Designing a minibinder against 6,7-dimethyl-8-ribityllumazine synthase

How can a small protein grip a surface where charged and greasy side chains sit side by side? This site on 6,7-dimethyl-8-ribityllumazine synthase from Nitrosomonadales is mostly helical, and it mixes acidic residues with small and aliphatic ones. A binder that covers it displaces water from both kinds of group and must offer each a suitable partner.

The target sequence: MQELEKNLNGNGLRIGMVQSRFNPEVCEGLMASCRAELVRLGVSDDDITLATVPGALEIPVALLHMADSEKYDALIALGAVIRGDTYHFEVVSNESARGVNDVQLACGVPIANAILTTDTDDQALARISIKGAEAAQAAIEMANLLRELA

The starting binder, 63 residues long: NPPLNLTEEEFIENTARIYLSKEGRLWFRFKFGLVYSQEELEEQGYSAKFLIDHAEAYLKARQ

Every structure and outcome here comes from computed models of the binder with its target, and none is measured. Each variant is compared with the template, meaning the best design so far.

1. What follows from V to I at position 35, in the binder's third strand? Prediction: The substitution is expected to be harmless. Like valine, isoleucine rests against target I128 and makes a backbone hydrogen bond to target S129. It also reaches target L125, but this brings no clear benefit, and V35 stays.

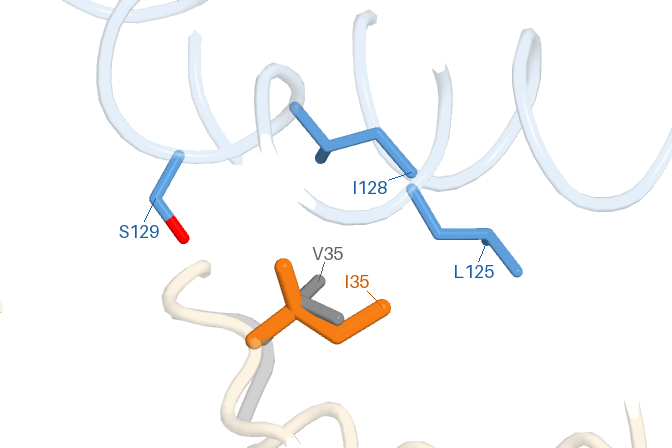
V to I at position 35 beside target L125, I128 and S129, with the old side chain gray, the new one orange and target residues blue. In every panel, a dashed line is a polar contact in that particular model; the text counts only contacts that most of the models share.

2. What about E to N at loop position 23, together with V to Y at position 35? Prediction: This variant comes out behind. Binder E23 hydrogen bonds to the backbone of target D121 and D122, whereas asparagine only grazes D122. Tyrosine reaches target E25, G29 and L125 but loses the backbone bond to S129, and binder R25 loses its salt bridge to target D122. Either substitution could be responsible, and neither is kept.

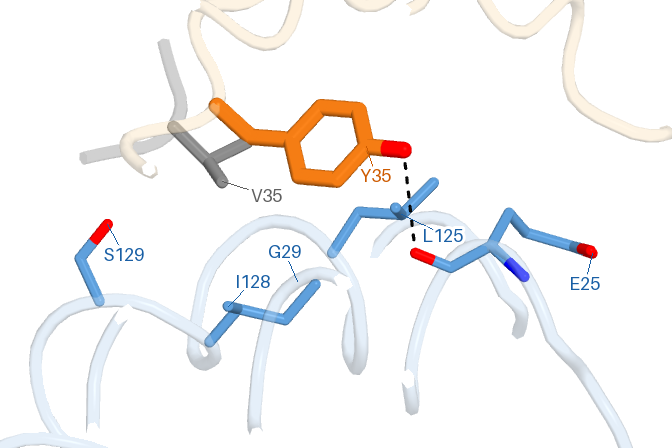
V to Y at position 35, with target E25, G29, L125, I128 and S129.

3. How does the binder take S to K at position 21 and G to H at position 33, both in strands? Prediction: The pair falls far behind. In the template, S21 hydrogen bonds to target D122, and G33 lies lightly against target A32, S33 and S129. The variant has no reliable docked structure. Larger side chains may crowd either spot, but their effects cannot be separated.

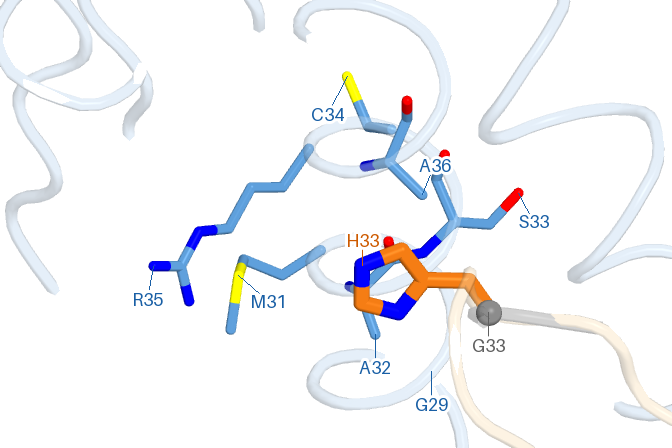
G to H at position 33, overlaid on the template's pose, near target A32, S33 and A36.

4. Does R to K at position 17, in the first strand, make a difference? Prediction: The variant comes out level with the template. Lysine forms the same salt bridge to target E28 as arginine, so either positive group appears to serve. The template keeps R17.

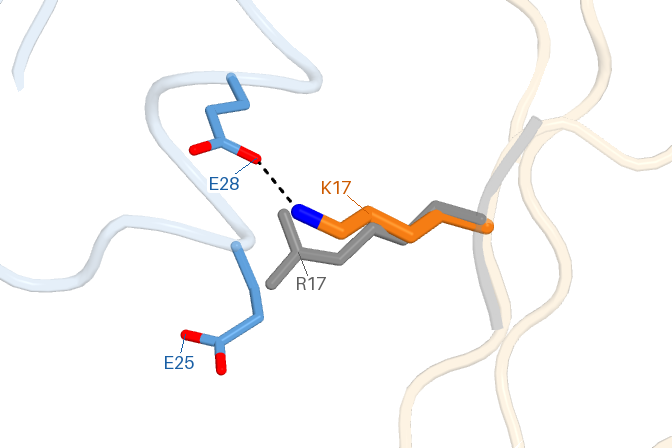
R to K at position 17, with target E25 and E28.

5. What happens with Y to R at strand position 19 and E to D at position 23? Prediction: Together they are expected to be very harmful. Binder Y19 lies against target E25 and L125 and hydrogen bonds to the E25 backbone, while E23 meets the target's aspartates. The model cannot place the variant with confidence. Losing the aromatic ring is a plausible cause, though this pairing does not isolate it.

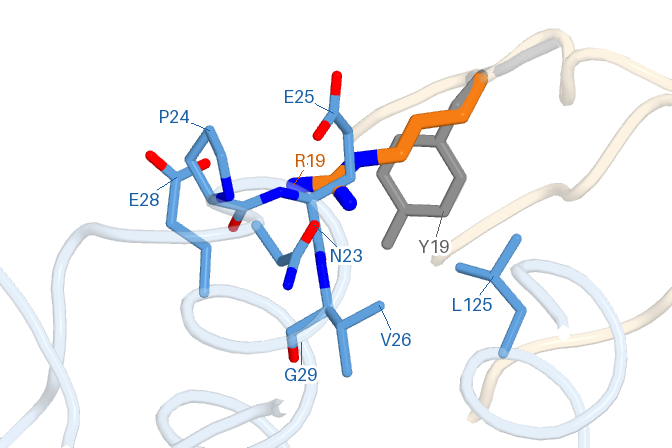
Y to R at position 19, overlaid on the template's pose, near target E25, E28 and L125.

6. And S to R at position 21, with E to Q at position 23? Prediction: This combination finishes well behind. Both original residues hydrogen bond to target D122, and the variant's placement is uncertain. Arginine might seem a natural partner for aspartate, but a long side chain may not fit where serine does. As in variant 3, a second substitution clouds that inference.

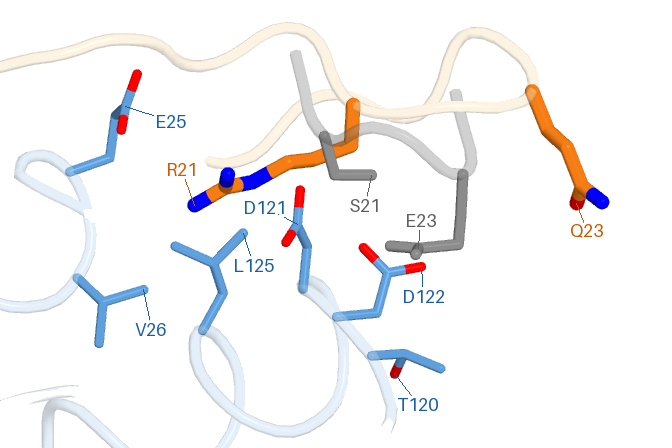
S to R at position 21 and E to Q at position 23, overlaid on the template's pose, near target D121, D122 and L125.

7. What does L to Q at position 34, in the third strand, do? Prediction: It leaves the design about where it was. Leucine only brushes target S129, while glutamine hydrogen bonds to it. The new bond may merely replace bonds to water, and L34 stays.

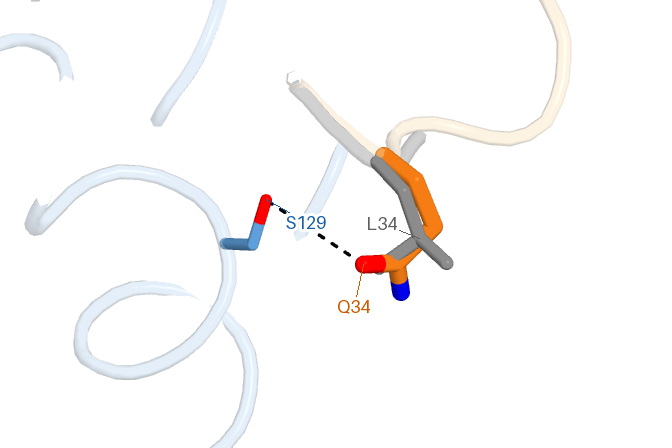
L to Q at position 34, with target S129.

8. How does R to F at position 29, in the second strand, fare? Prediction: The variant comes out far ahead and becomes the template. Arginine rests against target G29 alone, whereas phenylalanine also meets target E25, L125 and I128. The ring probably suits this largely nonpolar patch because it covers hydrocarbon without burying a charge. Binder Y19 also moves its hydrogen bond from the target's E25 backbone to D121.

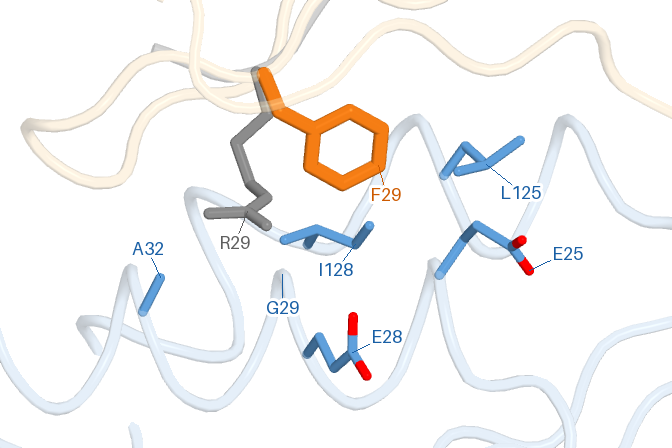
R to F at position 29, with target E25, G29, L125 and I128.

9. What is the effect of I to R at position 52, in the binder's third helix? Prediction: The substitution is expected to do severe harm. I52 has no lasting contact with the target, yet the variant has no dependable pose. The contacts do not explain this, though a charge here might disturb the binder's own fold.

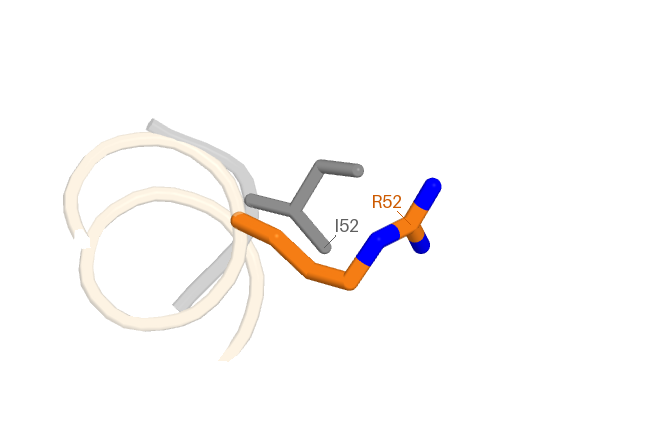
I to R at position 52, overlaid on the template's pose, with no target residue close enough to draw.

10. Where do Y to H at position 19 and W to N at strand position 27 leave the design? Prediction: They put it far behind. Binder Y19 covers target E25, D121 and L125, and W27 covers target D122, L125 and A126, each also hydrogen bonding to an aspartate. No trustworthy complex emerges for the variant. The smaller, more polar replacements probably cover L125 poorly, but their shares of the loss are unknown.

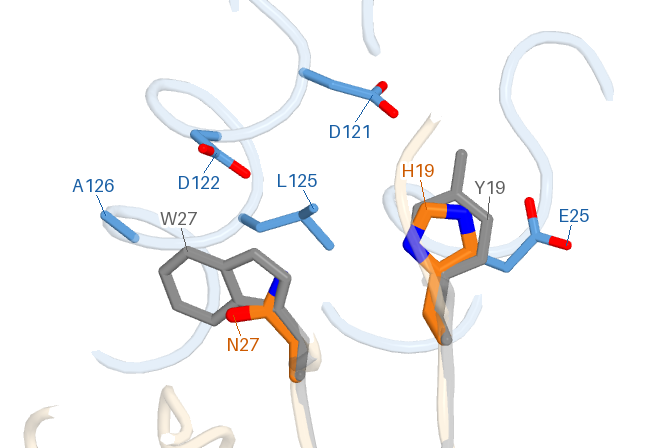
Y to H at position 19 and W to N at position 27, overlaid on the template's pose, with target E25, D121, D122, L125 and A126.

11. What comes of L to Y at loop position 6 and R to M at position 17? Prediction: The pair comes out ahead, and both substitutions enter the template. Neither residue at position 6 steadily touches the target. Methionine gives up the salt bridge to target E28 but still leans on E25. Elsewhere, binder E23 reaches target T120, F32 meets target A36, and the G33 backbone bonds to target S129, while F29 leaves target G29. A subtle reseating may explain the gain, which cannot be credited to either substitution alone.

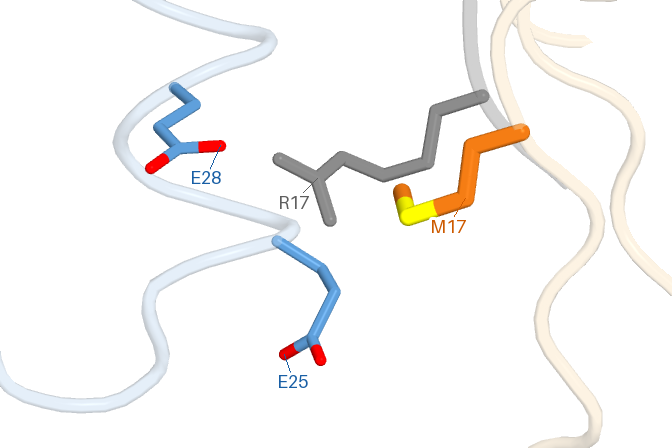
R to M at position 17, with target E25 and E28.

12. Does L to K at position 20, in the first strand, matter? Prediction: It is expected to be harmless. Neither side chain engages the target consistently, and binder E23 slips away from target T120 at no evident cost. L20 is retained.

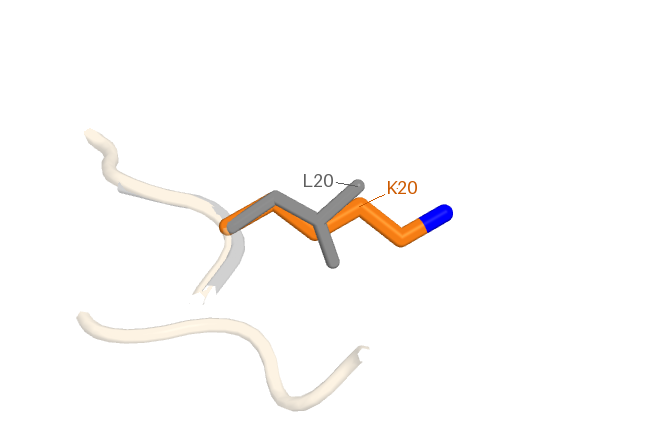
L to K at position 20, with no target residue close enough to draw.

13. How about F to Y at loop position 32? Prediction: The variant and template finish about even. Both rings sit against target A36, so the added hydroxyl seems to contribute little. F32 stays.

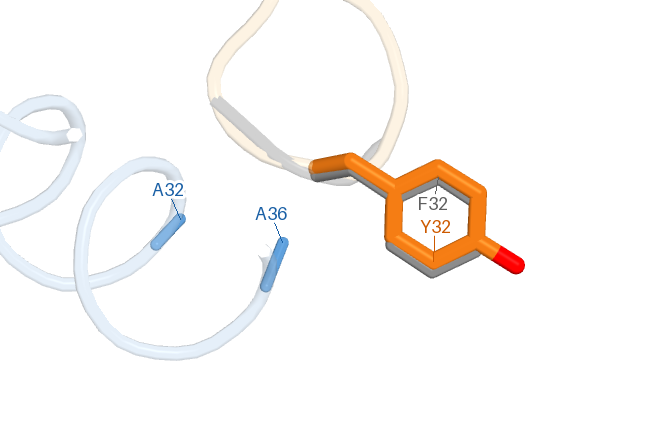
F to Y at position 32, with target A32 and A36.

14. What if L to A at position 34 accompanies V to I at position 35? Prediction: The variant drops far behind. Alanine loses leucine's light touch on target S129, and isoleucine gains target L125 but loses the backbone bond to S129. Binder N1 and G33 also lose their bonds to S129, and F32 leaves target A36. Isoleucine alone is harmless in variant 1, which casts suspicion on alanine or the combination, although the template has since changed.

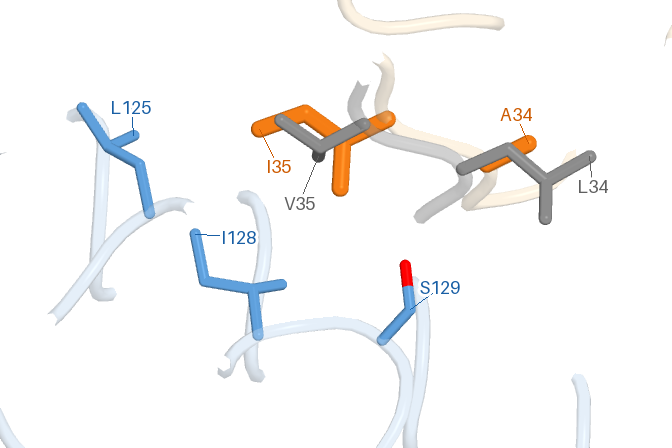
V to I at position 35 and L to A at position 34, with target L125, I128 and S129.

15. What does F to L at position 11, in the first helix, bring? Prediction: There is no appreciable change. Neither residue has a steady target contact. Binder N1 loses its hydrogen bond to target S129, which suggests that bond is dispensable. The template keeps F11.

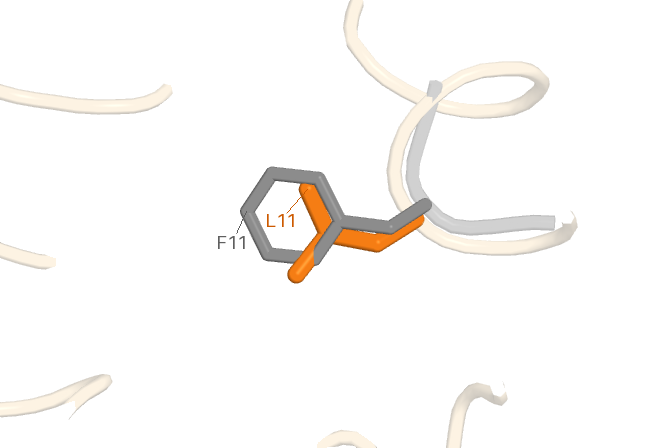
F to L at position 11, with no target residue close enough to draw.

16. How does K to E at position 49, in the third helix, compare? Prediction: It comes out neither ahead nor behind. Neither residue makes persistent contact with the target, which probably explains why reversing the charge matters so little. K49 remains.

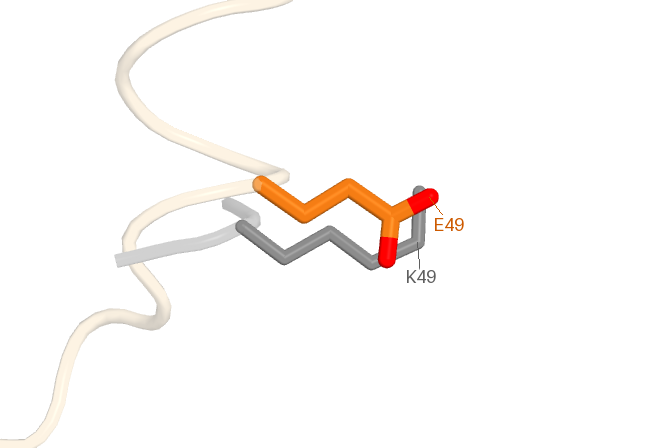
K to E at position 49, with no target residue close enough to draw.

17. What results from E to K at position 23 with F to Y at position 32? Prediction: The pair is expected to be harmless. Lysine removes the like-charge pairing with target D121 and D122, but it gives up the bonds to their backbone and only skims D122. Binder R25 loses its salt bridge, while Y32 still meets target A36. Gains and losses may cancel, and the template stands.

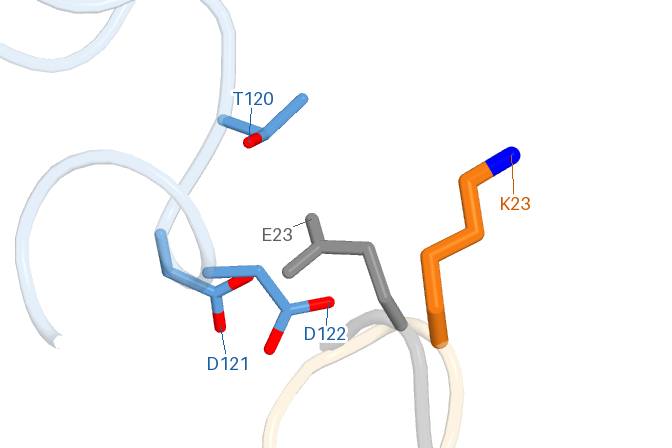
E to K at position 23, with target T120, D121 and D122.

18. How do E to D at position 23 and L to I at position 34 fare together? Prediction: They hold level and are not adopted. Aspartate loses glutamate's hydrogen bonds while staying near the negative charge of target D122, and isoleucine grazes target S129 as leucine does. The E23 bonds thus appear optional, which points toward position 19 as the likelier problem in variant 5.

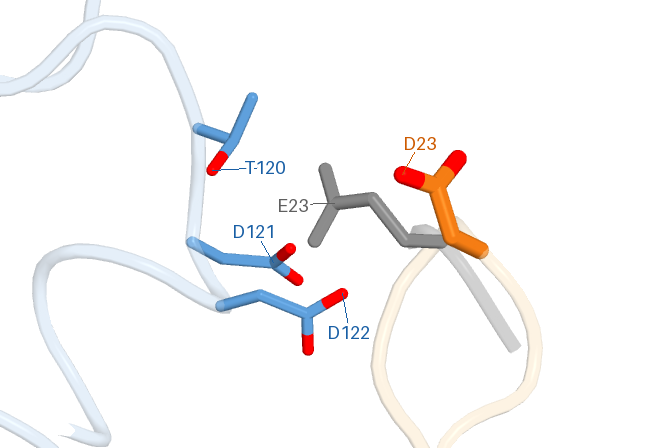
E to D at position 23, with target T120, D121 and D122.

The best design overall is variant 11, which carries L to Y at position 6, R to M at position 17 and R to F at position 29. It comes out far ahead of the start in the prediction, with a confidently modelled interface.

Its sequence: NPPLNYTEEEFIENTAMIYLSKEGRLWFFFKFGLVYSQEELEEQGYSAKFLIDHAEAYLKARQ

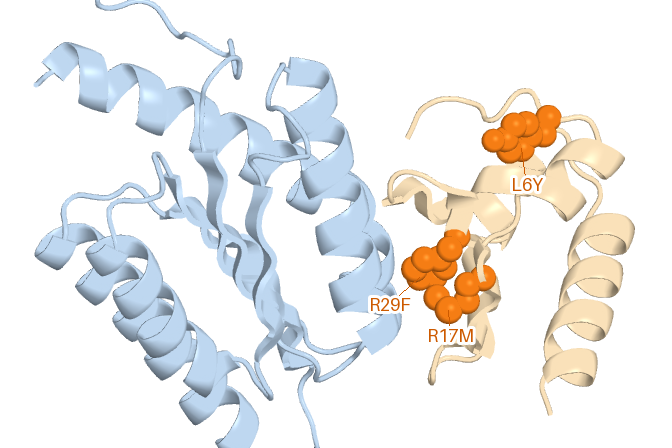
The whole final complex, with the target pale blue, the binder pale orange and side chains that differ from the start as orange spheres.

What does this target want from a binder? The predictions favor aromatic cover around target L125 and I128. The clearest evidence is for phenylalanine at binder position 29, which works alongside Y19 and W27, rings that also hydrogen bond to target D121 and D122. Those aspartates are further met by the binder's small S21, the backbone of K22 and the positive charge of R25. At the other edge, the favored design bonds to target S129 through the backbones of G33 and V35 and sets an aromatic ring at position 32 against target A36.

Position 23 appears flexible about charge, and position 17 can do without its salt bridge, at least with methionine there and tyrosine at position 6. The predictions argue against arginine at position 52. Less certainly, because these come from paired substitutions, they discourage long basic residues at position 21, histidine at 33, alanine at 34, tyrosine at 35, and replacing Y19 or W27 with more polar side chains.